User: Looking at the PABS domain-containing protein from Actinomycetes, I see the binder covering a largely greasy surface: leucines, prolines, a tryptophan and phenylalanines, with acidic residues and arginines around them. What are we working with?
Target: MDSLDPSTERDLATQALARHDRPRTVLVGGLGLGFTTRAVLADPRVEHVDVVELSAPLVRWARAGLVAELAGLEEERCRLHVADVADVLTGGHEPPGPWDLVLLDVDNGPGFLVHAENADLYRVPGLARARDALEPGGVLVVWSSHVAPDLHAHLQDVAAPGETVAEVPIRVRRDGRSFTYALYVLHRGAAA
Starting binder: MSEKAKKIIERLISLIEYLMEAIEEIANSGNHSPESKEKIEDRLELIMILAYFIRRLLRREEEQ

Predicted starting complex, target first:
């Protein structure tokens, strides 16, 4: 087991991909160092990935190959977009949905250091828009660096009758120390 | 700290150093145009982002 590296971002991707039989289209909120996106692109079922990143300079540098971890990430199946993911999820900004998978990180990435954090994304109205951006049968996965009861409750409020919300805590141990991060999974119902 | 994380952090530090040198060159040029200011701002934003990535990598190693 190698959970010491950027494996938690790979866990977001692998957990989401495992929960959908045919994940053709994927929205990734935040570019980071590209670990989530690369893990998604490694699945041959995936036909298209939209990555939404708030920092225009980060996207420009990724495209220019100036950040080694991001080099070559934008290819035939992957598009980078400079936008607030909240605006994309409402349909107020390109790219258009819906998606089979929507992958979000509670930290919203480092753009919050330069641009105002959109705190409403992880409250009921924002999460409802994320749910509505899914294809029928689609899956929303939100990564959190810690167990987040408020996020869990908000997702339960957003879920339609019969839809499920799961908390997937992941305990990591090393040298007698342990910590827990969590994935929050909402499975949108199939079309009636 | 894993060897992979150390390698990534080393690369990020080198990129920050490159960005700081680029800012210094622009600042020393005497060019005060809006374009020069924008270049400095972009590089500052990237420095903050790269520092955030290093900090996050260090926290994950600490948590493990």
């Amino acid at each position: 087991m190698d959970s010491l590296d950027p494996s938690t971002e790979r866990d977001l991707a692998t957990q989401a991909l495992a929960r959908h039989d045919r994940p053709r289209t994927v929205l990734v909120g935040g570019l980071g160092l590209g670990f989530t996106t690369r893990a998604v692109l490694a699945d041959p079922r995936v036909e298209h990935v939209d990555v939404v990143e708030l920092s225009a300079p980060l996207v420009r540098w990724a495209r220019a190959g100036l950040v080694a971890e991001l080099a070559g990430l934008e290819e035939e199946r992957c598009r980078l977009h400079v936008a607030d993911v909240a605006d994309v999820l409402t349909g107020g900004h390109e790219p258009p949905g819906p998606w089979d998978l929507v992958l979000l990180d509670v930290d919203n990435g480092p753009g919050f250091l330069v641009h105002a954090e959109n705190a409403d994304l992880y409250r009921v109205p924002g999460l409802a828009r994320a749910r509505d951006a899914l294809e029928p049968g689609g899956v929303l996965v939100v990564w959190s660096s810690h167990v987040a009861p408020d996020l869990h409750a908000h997702l339960q409020d957003v879920a339609a009758p019969g839809e499920t919300v799961a908390e997937v805590p992941i305990r990591v141990r090393r040298d007698g120390r342990s910590f827990t991060y969590a994935l929050y999974v909402l499975h949108r119902g199939a079309a009636a | 700290m894993s060897e992979k994380a150390k390698k990534i952090i080393e690369r990020l530090i080198s990129l920050i150093e490159y960005l700081m040198e680029a800012i210094e060159e622009i600042a020393n040029s005497g060019n005060h145009s809006p374009e020069s200011k924008e270049k400095i701002e972009d590089r500052l934003e990237l420095i903050m982002i790269l520092a955030y990535f290093i900090r996050r990598l260090l926290r994950r190693e600490e948590e493990q």

Model: A 64-residue minibinder that lays two helices on that surface. In this document, structures and binding effects alike are inferred by computation, not observed in an experiment. In the starting model, helix 1 of the binder sets Ile8 and Arg11 by the target's Glu69, Leu12 on Leu33, and Tyr18 and Leu19 on Trp61. Helix 2 places Asp42 and Glu45 near Pro57, Leu46 on Pro57, Leu58 and Trp61, and Phe53 on Leu33, Leu58 and Pro110. Its end and the tail after it lie near the target's Glu9, Arg174 and Phe179.

User: Take Ile8 to Met on helix 1 together with Asp42 to Gln at the start of helix 2. What happens?

Model: This variant is predicted to be strongly harmful, so the parent sequence stays as it is. Before, the binder's Ile8 packs on the target's Glu69, while Asp42 packs on Pro57 and forms a salt bridge with Arg60. Afterwards the model settles on no trustworthy placement, so new contacts can't be read. Gln is neutral and can't replace the salt bridge, which may contribute, but the two substitutions aren't separated.

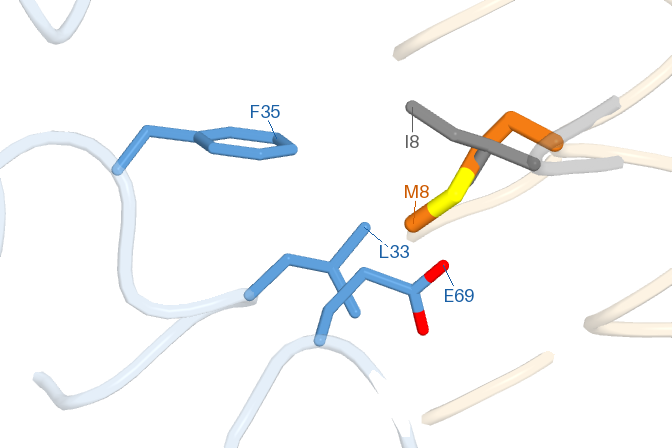
Binder Ile8 to Met, with the old side chain gray, the new one orange, and the target's Leu33, Phe35 and Glu69 blue. The close-ups each come from a single predicted structure, whose polar contacts are dashed; only those that persist from model to model count as bonds in the text.

User: Next, Ala22 to Asn near the end of helix 1, and Glu63 to Asp in the C-terminal tail?

Model: The pair is computed to be favorable, and both substitutions enter the parent sequence. The contacts don't say why. Residue 22 of the binder has no steady contact with the target as Ala or as Asn, and residue 63 packs on the target's Phe179 both as Glu and as Asp. The acidic charge in the tail is kept, one carbon shorter.

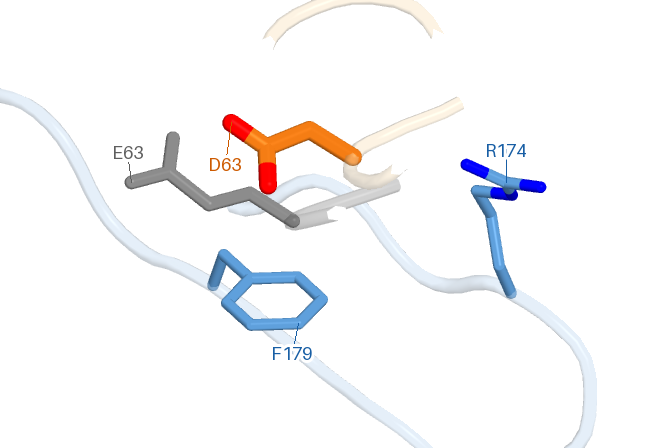
Binder Glu63 to Asp, beside the target's Arg174 and Phe179.

User: From that new parent, how about Tyr18 to Leu in helix 1 and Glu45 to Asp in helix 2?

Model: Together they are expected to hurt, and neither is kept. Tyr18 packs on the target's Trp61; Leu18 finds no steady partner. Glu45 hydrogen-bonds to Ser55 and His115 and packs on Pro57 and Val114, whereas Asp45 only grazes Pro57. A plausible reason is that Asp, with the same charge on a shorter side chain, reaches less of the target. Nearby, the binder's Leu46 also loses Pro57, Tyr52 loses Leu113 and Arg60 loses Glu9.

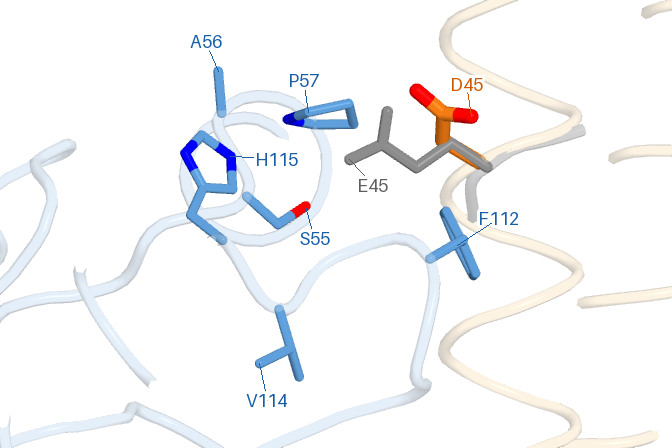
Binder Glu45 to Asp, near the target's Ser55, Ala56, Pro57, Phe112, Val114 and His115.

User: Now Arg11 to Phe on helix 1, with Leu46 to Ser on helix 2?

Model: A large loss is predicted, and the parent sequence is unchanged. The binder's Arg11 makes a salt bridge with the target's Glu69, and Leu46 packs on Pro57, Leu58 and Trp61. With both replaced, no placement is reliable enough to show what takes over. The chemistry suggests a mismatch at each site: Phe has no charge to offer Glu69, and Ser is small and polar where the target is greasy. Which matters more is unknown.

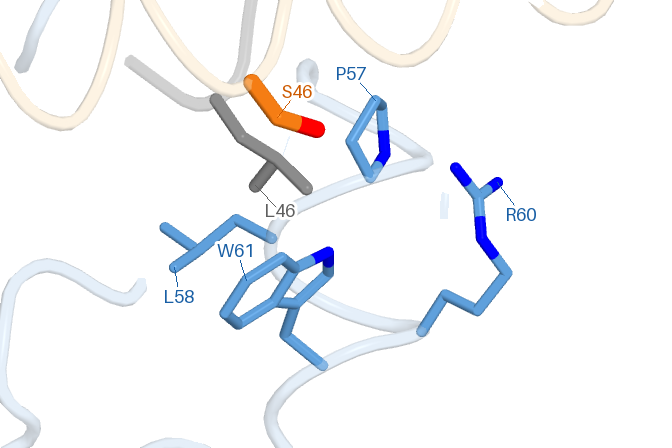
Binder Leu46 to Ser, facing the target's Pro57, Leu58, Arg60 and Trp61.

User: What if two isoleucines become aromatic: Ile8 to Tyr and Ile49 to Phe?

Model: That variant is computed to be highly unfavorable, and it is dropped. In the parent, the binder's Ile8 packs on the target's Phe35 and Glu69, and Ile49 packs on Leu58 and Pro110. Once again the model gives no dependable pose for the changed binder. Both new side chains are bulkier, so crowding is possible, though nothing here isolates either one.

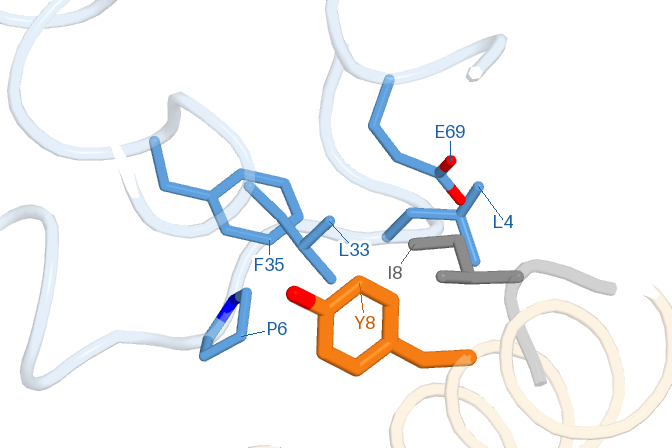
Binder Ile8 to Tyr, by the target's Leu4, Pro6, Leu33, Phe35 and Glu69.

User: And Phe53 to His in helix 2, with Gln64 to Asn at the very last position?

Model: These are predicted to be harmless, with no real change either way, so the parent sequence stands. His53 keeps the target's Gly32 and Leu33 but gives up Leu58 and Pro110. At the tail, Gln64 has only slight contact with Ser3 and Leu4, and Asn64 only slight contact with Arg174. Elsewhere the binder's Met48 gains Phe112 and Arg56 gains a salt bridge with Glu9, while Ile49 loses Pro110 and Tyr52 loses Leu113. Those gains and losses may roughly cancel.

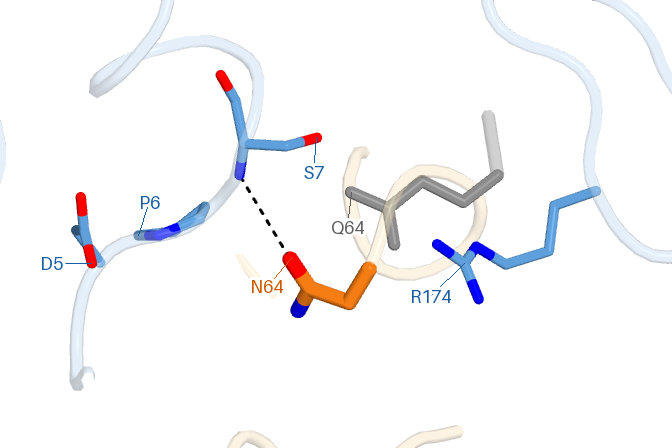
Binder Gln64 to Asn, near the target's Asp5, Pro6, Ser7 and Arg174.

User: Back on helix 1, try Ala5 to Leu and Leu12 to Glu.

Model: The computed effect is again close to neutral, and neither substitution is carried forward. Leu5 has no steady contact, where Ala5 makes a faint one with the target's Leu4. Glu12 still packs on Leu33, but its negative charge now sits close to Glu69. The pose shifts too: the binder's Lys4 reaches Asp5, Ile8 reaches Pro6 and Glu45 reaches Phe112, while Tyr52 loses Leu113, Phe53 loses Leu58 and Arg60 loses Glu9. The new contacts may offset the like-charge pairing.

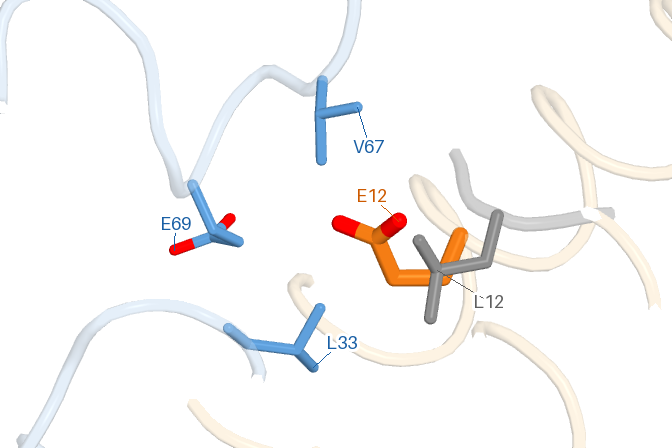
Binder Leu12 to Glu, with the target's Leu33, Val67 and Glu69.

User: What about the end of helix 2 and the tail, with Arg60 to Phe and Glu62 to Pro?

Model: This pair is expected to help, and both substitutions join the parent sequence. The binder's Arg60 gives up its salt bridge with the target's Glu9; as Phe60 it packs on Thr8, Trp143 and Ser145. Residue 62 goes from a slight touch on Arg177, as Glu, to packing on Val172, as Pro. The pose shifts as well, with Leu57 now on Pro6 and the backbones of Leu58 and Arg59 hydrogen-bonding to Arg174. An aromatic ring beside Trp143 is a likely part of the gain, but the credit can't be divided.

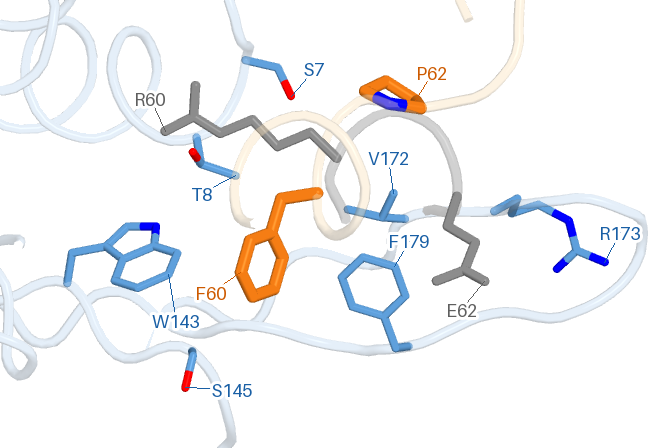
Binder Arg60 to Phe and Glu62 to Pro, around the target's Ser7, Thr8, Trp143, Ser145, Val172, Arg173 and Phe179.

User: On that parent, consider three substitutions in helix 2: Leu50 to Phe, Phe53 to His and Leu58 to Glu.

Model: The trio is computed to be very favorable, and all three are kept. Leu50 has no steady target contact, while Phe50 packs on the target's Leu58 and Val67. Residue 53 touches Gly32 and Leu33 as either Phe or His. The binder's Glu58 keeps its backbone hydrogen bond to Arg174 and adds a salt bridge to it, a natural match of opposite charges. Arg56 also gains a hydrogen bond to Thr8, Arg59 packs on Phe179 but loses its backbone hydrogen bond to Arg174, and Phe60 adds Tyr181. The contacts point to residues 50 and 58, yet no variant tests them singly.

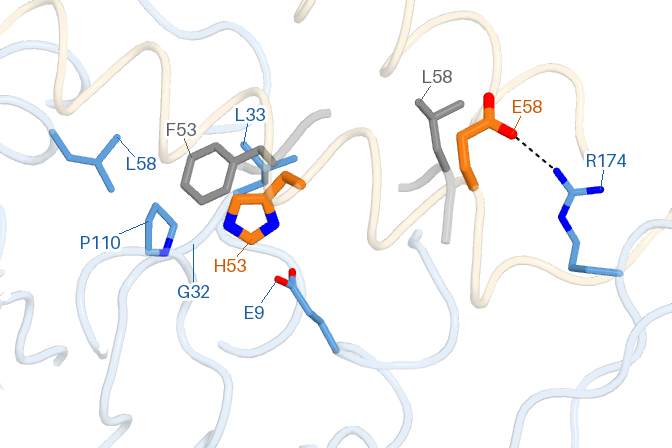
Binder Phe53 to His and Leu58 to Glu, near the target's Glu9, Gly32, Leu33, Leu58, Pro110 and Arg174.

User: With those in place, how do Lys4 to Arg and Ala5 to Val do at the start of helix 1?

Model: Harmless, by prediction: the two designs come out about level, and the parent sequence is retained. The binder's Lys4 packs on the target's Leu4 and pairs with Asp5. Arg4 does the same and adds a salt bridge with Asp2. Val5 makes only faint contact with Leu4 and Pro6, where Ala5 has none that lasts. Since Lys and Arg are both positive, a similar result at position 4 is unsurprising.

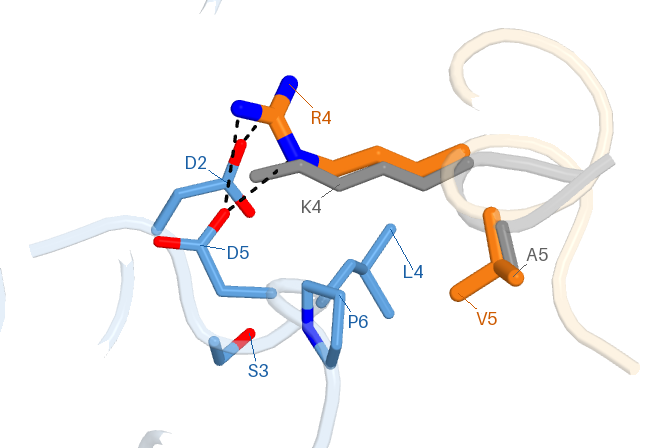
Binder Lys4 to Arg and Ala5 to Val, by the target's Asp2, Ser3, Leu4, Asp5 and Pro6.

User: Near the C-terminus, what do Arg59 to Pro and Glu61 to Ala do?

Model: The pair is predicted to be harmful, and the parent sequence remains. The binder's Glu61 packs on the target's Pro6 and Ser7, hydrogen-bonds to Ser7's side chain and backbone, and uses its own backbone to bond Arg174. Ala61 keeps no steady contact. Arg59 packs on Phe179, but Pro59 just brushes Arg174. Arg56 gains the backbone of Asp107 and loses Thr8; Asp63 gains a salt bridge with Arg177; Lys4 loses Asp5 and Ile8 loses Pro6. Ala has no polar side-chain group to offer Ser7, which probably contributes.

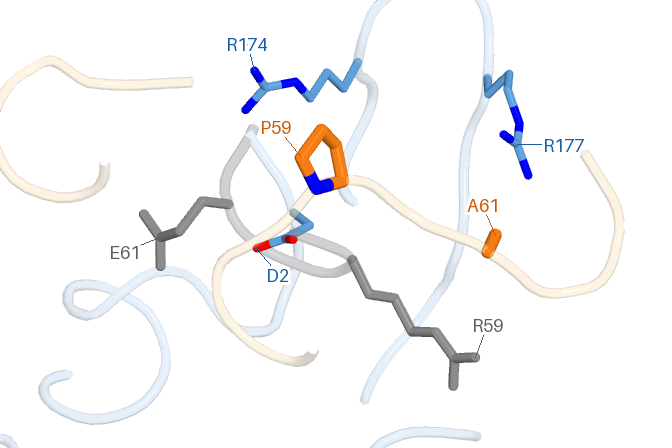
Binder Arg59 to Pro and Glu61 to Ala, with the target's Asp2, Arg174 and Arg177.

User: Then Phe50 to Tyr in helix 2, along with Pro62 to Arg in the tail?

Model: Expect this to hurt badly; neither substitution is adopted. The binder lands in a different pose, where Tyr50 no longer has steady contact with the target's Leu58 and Val67, and Arg62 no longer packs on Val172. Both changes add polarity where the parent meets greasy side chains, a possible reason for the loss. Their separate shares are unknown.

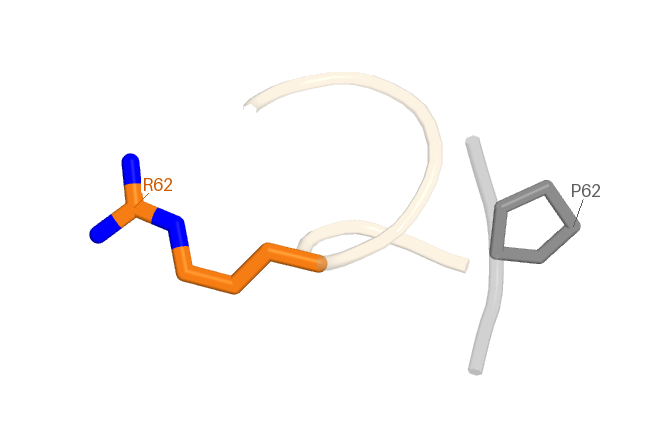
Binder Pro62 to Arg, with no target residue close enough to be drawn.

User: How about Arg11 to Asn on helix 1 and Phe60 to Met at the end of helix 2?

Model: No meaningful change is predicted, so the parent sequence carries on. Asn11 swaps the salt bridge with the target's Glu69 for a hydrogen bond. Met60 holds on to Trp143, Ser145, Phe179 and Tyr181, losing only Thr8. In the rest of the binder, Leu15 gains Val67, Glu45 gains Phe112 and Ile49 gains Leu113, while Arg56 loses Thr8 and Arg59 loses Phe179. Met is also greasy, which fits its keeping most of Phe60's contacts.

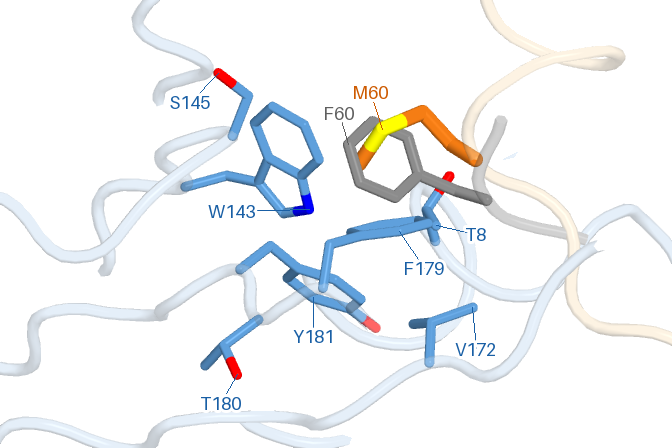
Binder Phe60 to Met, among the target's Thr8, Trp143, Ser145, Val172, Phe179, Thr180 and Tyr181.

User: Try Ile8 to Asn with Glu45 to Trp, one on each helix.

Model: The variant is computed to be severely unfavorable, and the parent sequence is kept. The binder's Ile8 packs on the target's Pro6, Phe35 and Glu69, but Asn8 has no steady contact. Glu45, which hydrogen-bonds to Ser55 and packs on Pro57, becomes a Trp lying on Leu33 and Phe35 in a different pose. Polar Asn is a poor stand-in for a greasy side chain, though the blame can't be assigned to one substitution.

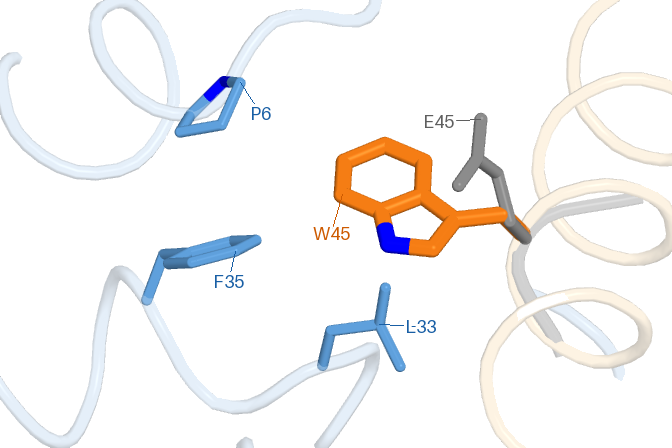
Binder Glu45 to Trp, near the target's Pro6, Leu33 and Phe35.

User: And Lys4 to Arg again, this time with Tyr52 to His in helix 2?

Model: The pair is expected to make little difference, and it isn't carried forward. Arg4 keeps the target's Leu4 and the salt bridge with Asp5, and adds packing on Ser3 and a hydrogen bond to its backbone. His52 retains what Tyr52 has: packing on Asp107 and a hydrogen bond to that residue's backbone. With the main contacts preserved, a near-level result is reasonable.

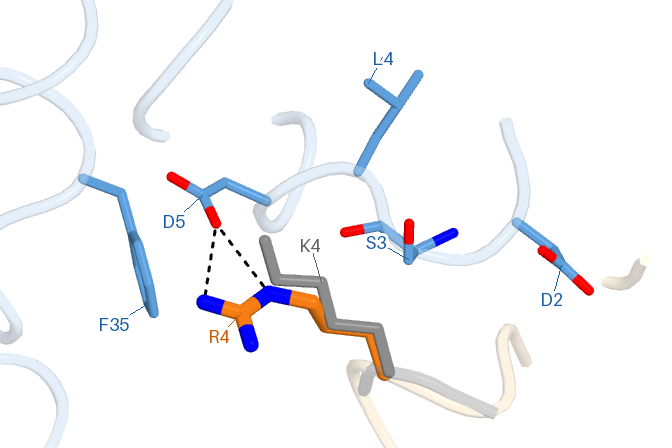
Binder Lys4 to Arg, by the target's Asp2, Ser3, Leu4, Asp5 and Phe35.

User: So which sequence is best overall?

Model: The parent sequence that came out of the Leu50, Phe53 and Leu58 substitutions. Relative to the start it carries Ala22 to Asn, Leu50 to Phe, Phe53 to His, Leu58 to Glu, Arg60 to Phe, Glu62 to Pro and Glu63 to Asp. It is predicted to be a far better binder than the starting design, with a confidently modelled interface.
Best design: MSEKAKKIIERLISLIEYLMENIEEIANSGNHSPESKEKIEDRLELIMIFAYHIRRLERFEPDQ

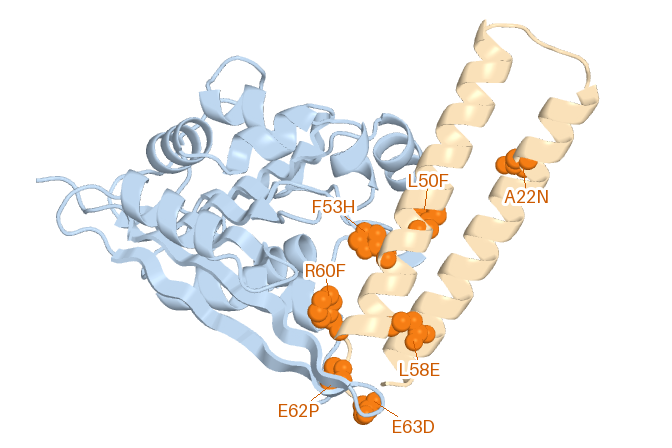
The whole complex, with the target pale blue, the binder pale orange, and side chains that differ from the start shown as orange spheres.

User: What does this target want from a binder?

Model: The predictions favor a greasy core on both helices. On helix 1, Ile8 looks worth keeping against Pro6 and Phe35, since Met, Tyr and Asn there all appear in strongly harmful pairs. On helix 2, Leu46 suits Pro57, Leu58 and Trp61, and Phe50 suits Leu58 and Val67; Ser at 46 and Tyr at 50 each belong to a harmful pair. Position 60 wants a large greasy side chain near Trp143 and Phe179, and Phe and Met both serve.

Around that core, charge should match the target. An acid at 58 answers Arg174, and Glu61 suits Ser7. Glu45 seems best left alone, as Asp and Trp both come in harmful pairs. A positive residue at 4 suits Asp5, whether Lys or Arg. At 11, Arg or Asn can face Glu69, while Phe sits in a harmful pair.

Some places are forgiving: position 53 accepts Phe or His, 52 Tyr or His, and 12 even tolerates Glu. What the predictions advise against is polar replacements in the greasy core, and trimming the side chains that bond at its edge. Because every variant combines substitutions, these lessons remain tentative for any single position.